Tuning a minibinder against an archaeal PIN domain

The binder covers a mostly helical surface of an archaeal PIN domain-containing protein, where alanines and larger nonpolar side chains lie among charged ones. The binder is a minibinder of 65 residues. All structures and binding outcomes here are computer predictions, not measurements.

Target sequence: MIAIDASALACFLLKEEGWREVGEALKEGALSPDLVLKEVSNAILKRFRRGEMSKEEVDAALQALSALTGRALKVEEETKYVEEAIKVAMDRGLTVFDAVYIVFSKGKNLRLMTADDRQAKAASEEGVEVRLIQAKR

Starting binder sequence: MTEEEKEKILEVIRQYMKEHPDAKKDLDKAERIISDKVLVLAVEEGIDMFDALDYVEEQIELLKQ

Each trial edits the reference, meaning the best binder so far, and is compared with it. The starting design is the first reference.

Trial 1. Problem: In the binder's second helix, Arg32 forms a salt bridge with target Glu57, and Val43 rests against target Ala67 and Arg71. What follows from p.Arg32Tyr with p.Val43Glu? Solution: Predicted affinity is lower, so neither is kept. Tyr32 lies against target Leu14, Lys15 and Glu57, while Glu43 keeps valine's partners and adds a backbone hydrogen bond with Arg71. Binder Asp36 loses its hydrogen bond to target Ala61. The missing salt bridge may matter, but the edits cannot be separated.

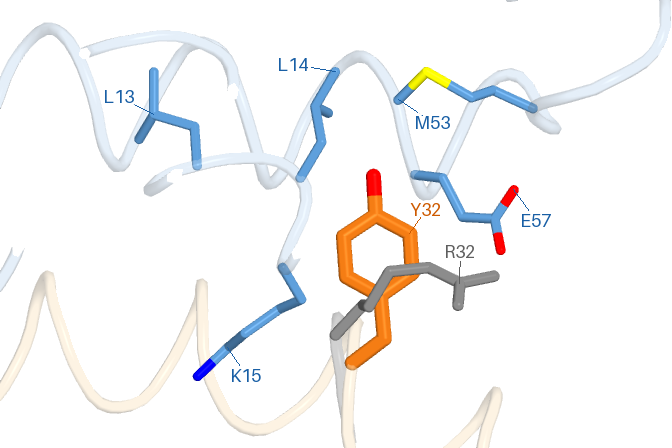
The p.Arg32Tyr edit near target Leu14, Lys15 and Glu57, with the old side chain gray, the new one orange and target residues blue. Dashes in these pictures mark polar contacts in a single prediction; the text counts only contacts that most of the models share.

Trial 2. Problem: Binder Glu57, in the third helix, pairs with target Arg20. Does shortening it through p.Glu57Asp matter? Solution: Predicted affinity is essentially unchanged, and the reference stays. Aspartate makes the same salt bridge, suggesting that either length can reach the arginine.

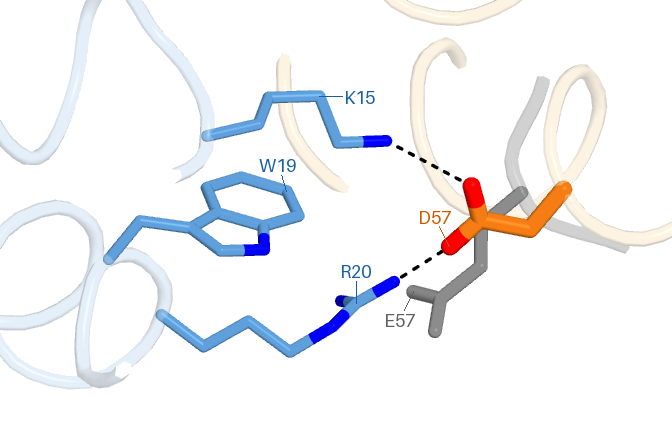
The p.Glu57Asp edit beside target Lys15, Trp19 and Arg20.

Trial 3. Problem: Phe50, in the binder's third helix, sits against target Phe12, Gly23 and Lys27. How does p.Phe50Asp fare? Solution: The edit lowers predicted affinity and is dropped. Asp50 gives up that packing and comes close to target Glu24, where the like charges probably repel.

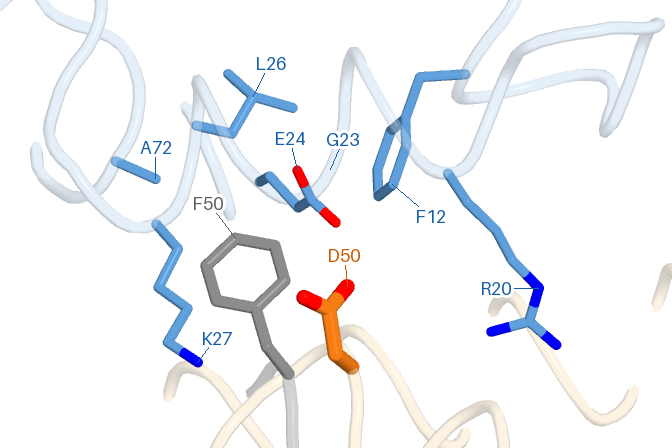
The p.Phe50Asp edit among target Phe12, Gly23, Glu24 and Lys27.

Trial 4. Problem: Leu39, in the binder's second helix, touches target Leu68. What does p.Leu39Glu do? Solution: Predicted affinity is far lower, and leucine stays. The variant has no reliable modelled pose, so its contacts are unknown. Plausibly, a carboxylate pays heavily for leaving water to face a nonpolar surface.

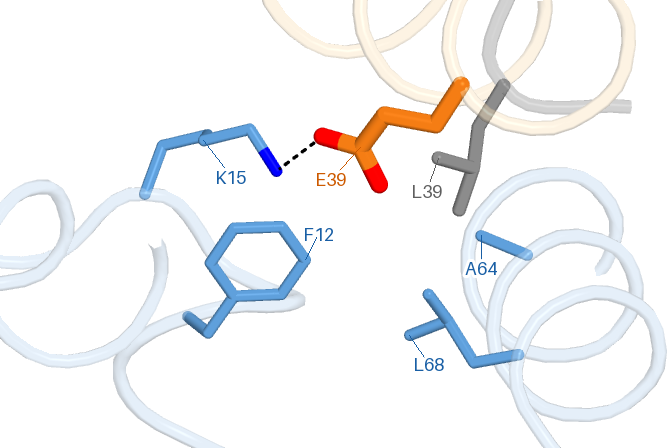
The p.Leu39Glu edit with target Phe12, Ala64 and Leu68.

Trial 5. Problem: Met49, in the binder's third helix, only grazes target Leu68 and Ala72. What comes of p.Met49Tyr? Solution: Predicted affinity holds about level, and the edit is not adopted. Tyr49 leans on target Lys27, while binder Leu39 loses contact with target Leu68. The gain and loss may cancel.

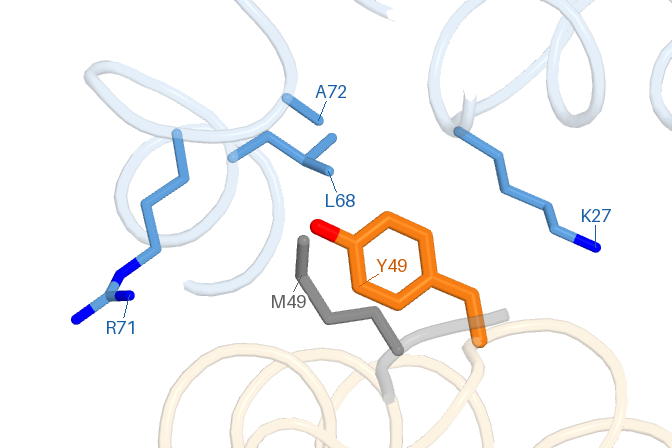
The p.Met49Tyr edit near target Lys27, Leu68 and Ala72.

Trial 6. Problem: In the binder's second helix, Ser35 touches target Lys15. Asp36 lies over target Ala60, Ala61 and Ala64, hydrogen bonding to the Ala61 backbone. How do p.Ser35Tyr and p.Asp36Val perform together? Solution: The pair gives lower predicted affinity and is discarded. Tyr35 meets target Phe12, Lys15 and Trp19 and bonds to the Phe12 backbone, but Val36 reaches only Ala60. Binder Phe50 leaves target Gly23 and Lys27, as binder Asp48 meets that lysine. Poorer coverage of the alanines could contribute, as could this rearrangement.

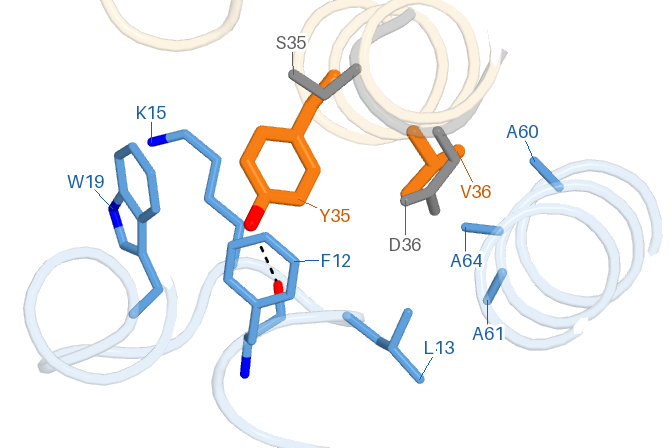
The p.Ser35Tyr and p.Asp36Val edits with target Phe12, Lys15, Trp19, Ala60, Ala61 and Ala64.

Trial 7. Problem: Binder Arg32 still pairs with target Glu57. What happens when p.Arg32Glu reverses its charge? Solution: Predicted affinity is lower, so arginine remains. Glu32 finds no lasting partner on the target. Together with trial 1, this suggests that the salt bridge is useful.

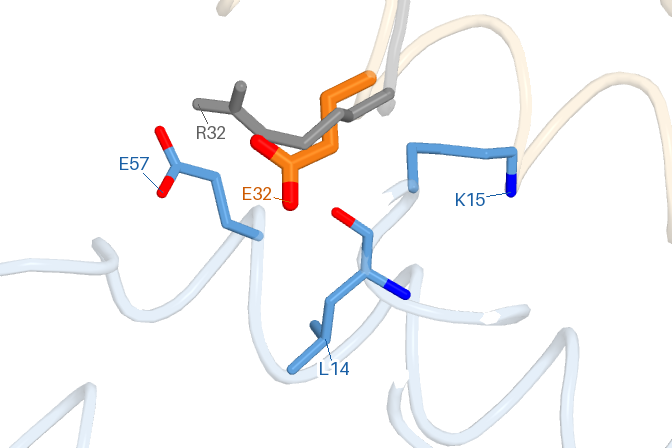
The p.Arg32Glu edit near target Leu14, Lys15 and Glu57.

Trial 8. Problem: Given binder Met49's faint contact with target Leu68 and Ala72, what should we expect of p.Met49Asp? Solution: The variant has much lower predicted affinity and is set aside. No dependable pose emerges, and the old contacts hardly explain so large an effect. Since tyrosine is tolerated, the position may need a bulky, uncharged side chain, perhaps to support the binder's own fold.

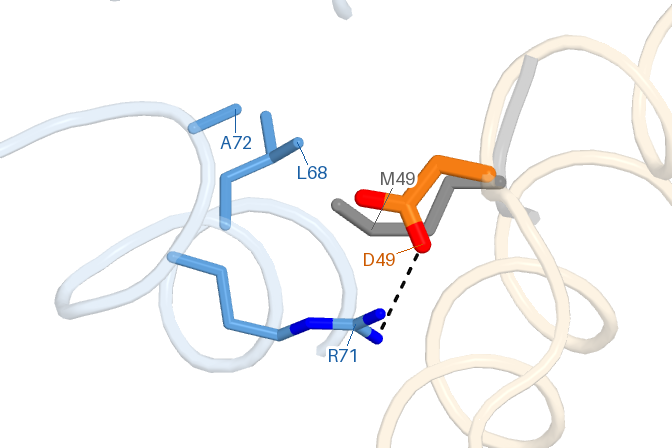
The p.Met49Asp edit beside target Leu68, Arg71 and Ala72.

Trial 9. Problem: Along the binder's second helix, Ile33 rests on target Glu56 and Glu57, and Val40 on target Gln63 and Ala67. What is the effect of p.Ile33Val plus p.Val40Leu? Solution: Predicted affinity comes out lower, and both are dropped. Val33 keeps isoleucine's partners, whereas Leu40, though larger, merely brushes Gln63 and Ala67. Shape may matter more than size here, although either edit could be responsible.

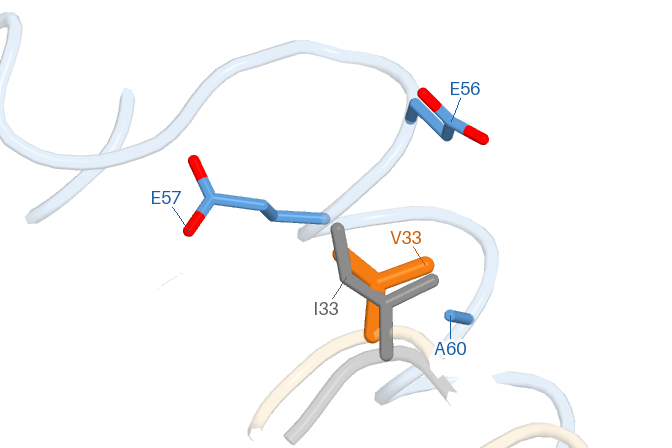
The p.Ile33Val edit with target Glu56, Glu57 and Ala60.

Trial 10. Problem: Binder Leu39 contacts target Leu68, and binder Glu57 pairs with target Arg20. Where do p.Leu39Lys and p.Glu57Leu lead? Solution: Predicted affinity is far lower, and the reference stands. There is no trustworthy pose to inspect. Putting a charge against a nonpolar surface and removing a salt bridge could each do harm.

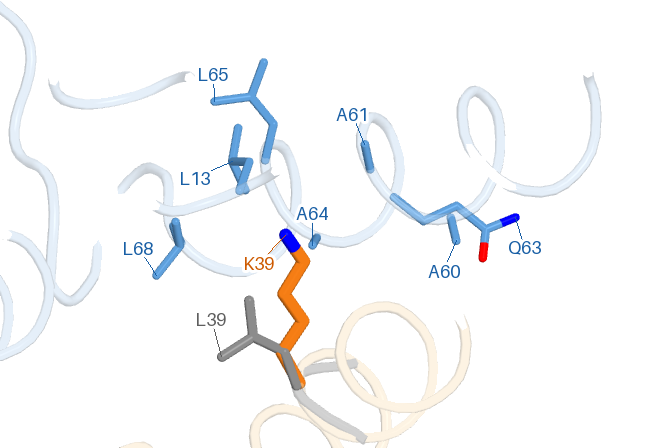
The p.Leu39Lys edit near target Leu13, Ala64 and Leu68, with the variant laid onto the earlier design's pose.

Trial 11. Problem: In the binder's third helix, Phe50 contacts target Phe12, Gly23 and Lys27, while Glu61 has no stable target partner. What do p.Phe50Ile and p.Glu61Asp bring? Solution: Predicted affinity is far higher, and this variant becomes the reference. Ile50 settles against target Trp19, Arg20 and Gly23, and Asp61 likewise lacks a steady partner. Binder Asp48 now touches target Lys27, and binder Leu53 touches target Lys15. The helix may seat better with a compact nonpolar side chain, but neither edit is tested alone.

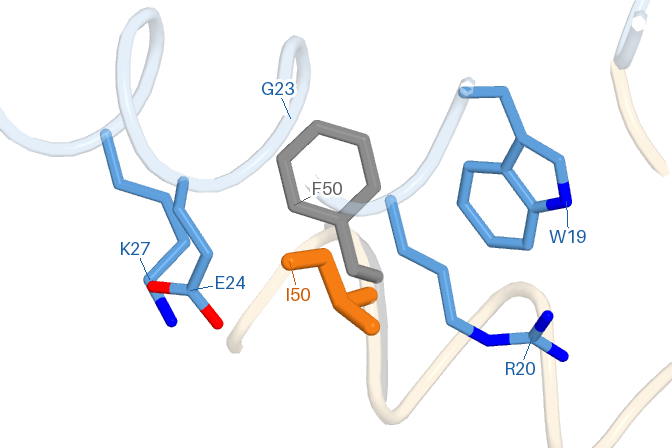
The p.Phe50Ile edit near target Trp19, Arg20 and Gly23, with the old binder laid onto the variant's pose.

Trial 12. Problem: Binder Val43 now touches target Arg71 and shares a backbone hydrogen bond with it. How does the larger ring system of p.Val43Trp fare? Solution: Predicted affinity is much lower, so valine stays. Trp43 contacts target Leu68, Arg71 and Ala72, and binder Asp36 gains a salt bridge to target Lys15. However, binder Asp36, Leu39 and Ile50 lose their packing on target Ala61, Ala64 and Trp19, respectively. The bulk probably shifts the binder out of place.

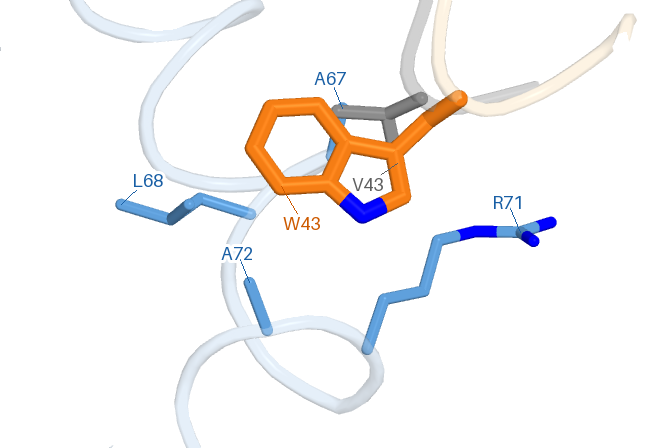
The p.Val43Trp edit with target Ala67, Leu68, Arg71 and Ala72.

Trial 13. Problem: Binder Leu39 now nestles among target Phe12, Ala64 and Leu68, while binder Glu44, on the same helix, skims target Arg71. What results from p.Leu39Lys with p.Glu44Asn? Solution: This pair yields far lower predicted affinity and is not kept. Lys39 retains Phe12 and Ala64 and bonds to the target Leu13 backbone, but loses Leu68. Asn44 still only skims Arg71. Binder Met49 moves from target Leu26 and Lys27 to Phe12 and Leu68. Given trials 4 and 10, charge at position 39 is the likelier cause.

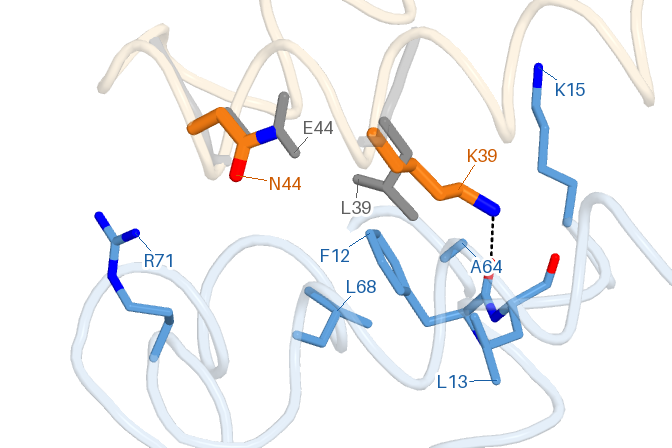
The p.Leu39Lys and p.Glu44Asn edits with target Phe12, Leu13, Ala64, Leu68 and Arg71.

Trial 14. Problem: Binder Asp36 covers target Ala60, Ala61 and Ala64, and binder Ile50 meets target Trp19, Arg20 and Gly23. What about p.Asp36Gly with p.Ile50Asp? Solution: Predicted affinity is sharply lower, leaving the reference in place. Gly36 scarcely reaches Ala60 and Ala64. Asp50 touches Gly23 and forms a salt bridge with target Lys27, but again approaches target Glu24. Lost packing, repulsion and glycine's tendency to loosen a helix may all contribute.

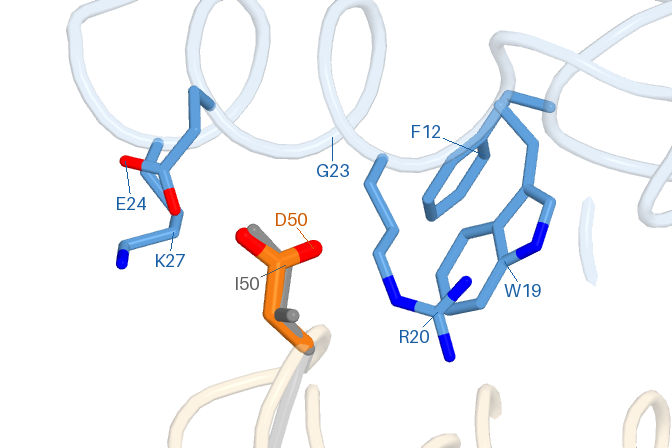
The p.Ile50Asp edit among target Trp19, Arg20, Gly23, Glu24 and Lys27.

Trial 15. Problem: Binder Asp36 lies on the target's alanines and hydrogen bonds to the Ala61 backbone. What does p.Asp36Phe change? Solution: Predicted affinity is higher, making this the new reference. Phe36 covers Ala60, Ala61 and Ala64 and extends to target Leu13 and Met53, while binder Val43 regains target Ala67. Burying this nonpolar patch under a ring seems to outweigh the lost hydrogen bond.

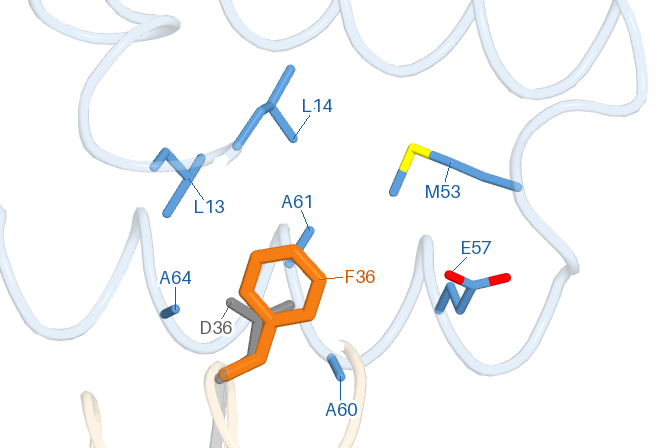
The p.Asp36Phe edit with target Leu13, Met53, Ala60, Ala61 and Ala64.

Trial 16. Problem: Binder Ser35 now makes only light contact with target Lys15. Does p.Ser35Arg make a difference? Solution: Predicted affinity barely moves, and serine is retained. Arg35 lies against Lys15 despite their like charges, and binder Glu57 loses its salt bridge with target Arg20. The added packing may offset these costs.

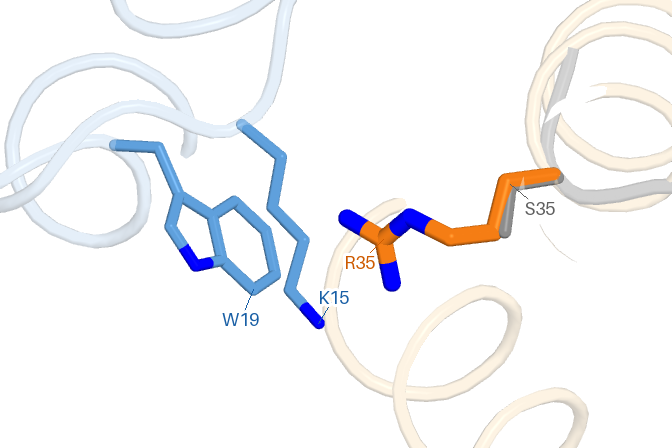
The p.Ser35Arg edit beside target Lys15 and Trp19.

Trial 17. Problem: Binder Phe36 spans target Leu13, Met53, Ala60, Ala61 and Ala64. How does p.Phe36Arg compare? Solution: With arginine, predicted affinity is lower, so phenylalanine stays. Arg36 hydrogen bonds to the backbone of target Leu13 and Glu57 and touches Ala60 and Ala61, but misses Met53 and Ala64. Polar bonds apparently do not make up for the ring's packing.

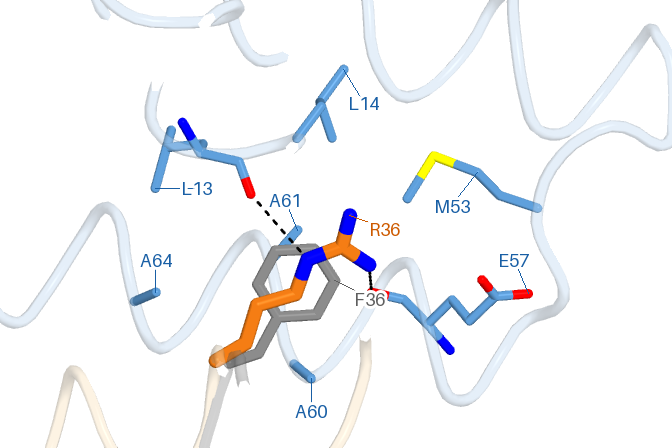
The p.Phe36Arg edit with target Leu13, Met53, Glu57, Ala60, Ala61 and Ala64.

Trial 18. Problem: Binder Phe36 occupies that same patch, and binder Val43 touches target Ala67 and Arg71. What do p.Phe36Tyr and p.Val43Leu do together? Solution: Predicted affinity is about the same, and the reference is unchanged. Tyr36 keeps the alanines and Leu13, bonding to the latter's backbone, but loses Met53. Leu43 adds target Leu68 to valine's partners. Both look like tolerable substitutions, though opposing effects could cancel.

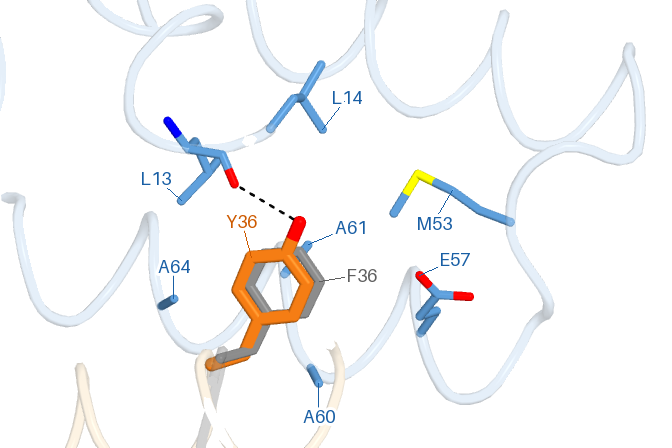
The p.Phe36Tyr edit near target Leu13, Met53, Ala60, Ala61 and Ala64.

The best design overall is the reference from trial 15, carrying p.Asp36Phe, p.Phe50Ile and p.Glu61Asp. Its predicted affinity is far higher than the starting design's, and its interface is modelled with confidence.

Final binder sequence: MTEEEKEKILEVIRQYMKEHPDAKKDLDKAERIISFKVLVLAVEEGIDMIDALDYVEEQIDLLKQ

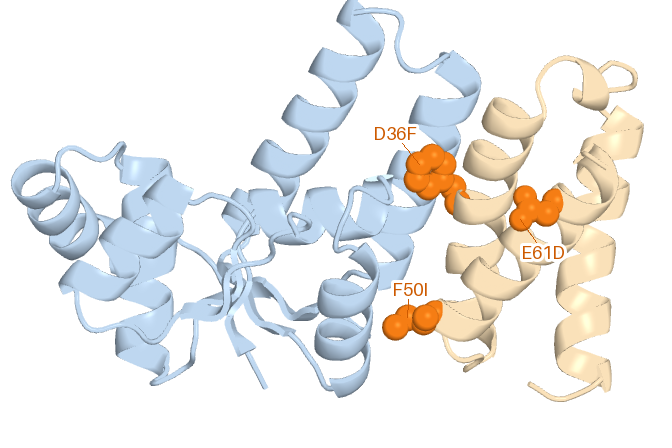
The whole final complex, with the target pale blue, the binder pale orange and side chains that differ from the start as orange spheres.

For this target, the predictions favor a nonpolar center flanked by salt bridges. On the binder's second helix, they favor an aromatic ring at 36 over target Leu13 and the alanines, leucine at 39 against target Phe12 and Ala64, and modest aliphatic side chains at 33, 40 and 43. On the third helix, they favor a bulky, uncharged residue at 49 and, judging from a paired edit, isoleucine at 50 beside target Trp19 and Gly23. Binder Arg32 complements target Glu57, while acidic residues at binder positions 54 and 57 face target Arg20, although the bridge from 57 appears dispensable. The predictions argue against charge at 39, aspartate at 49 or 50, glutamate at 32, tryptophan at 43 and trading the ring at 36 for arginine.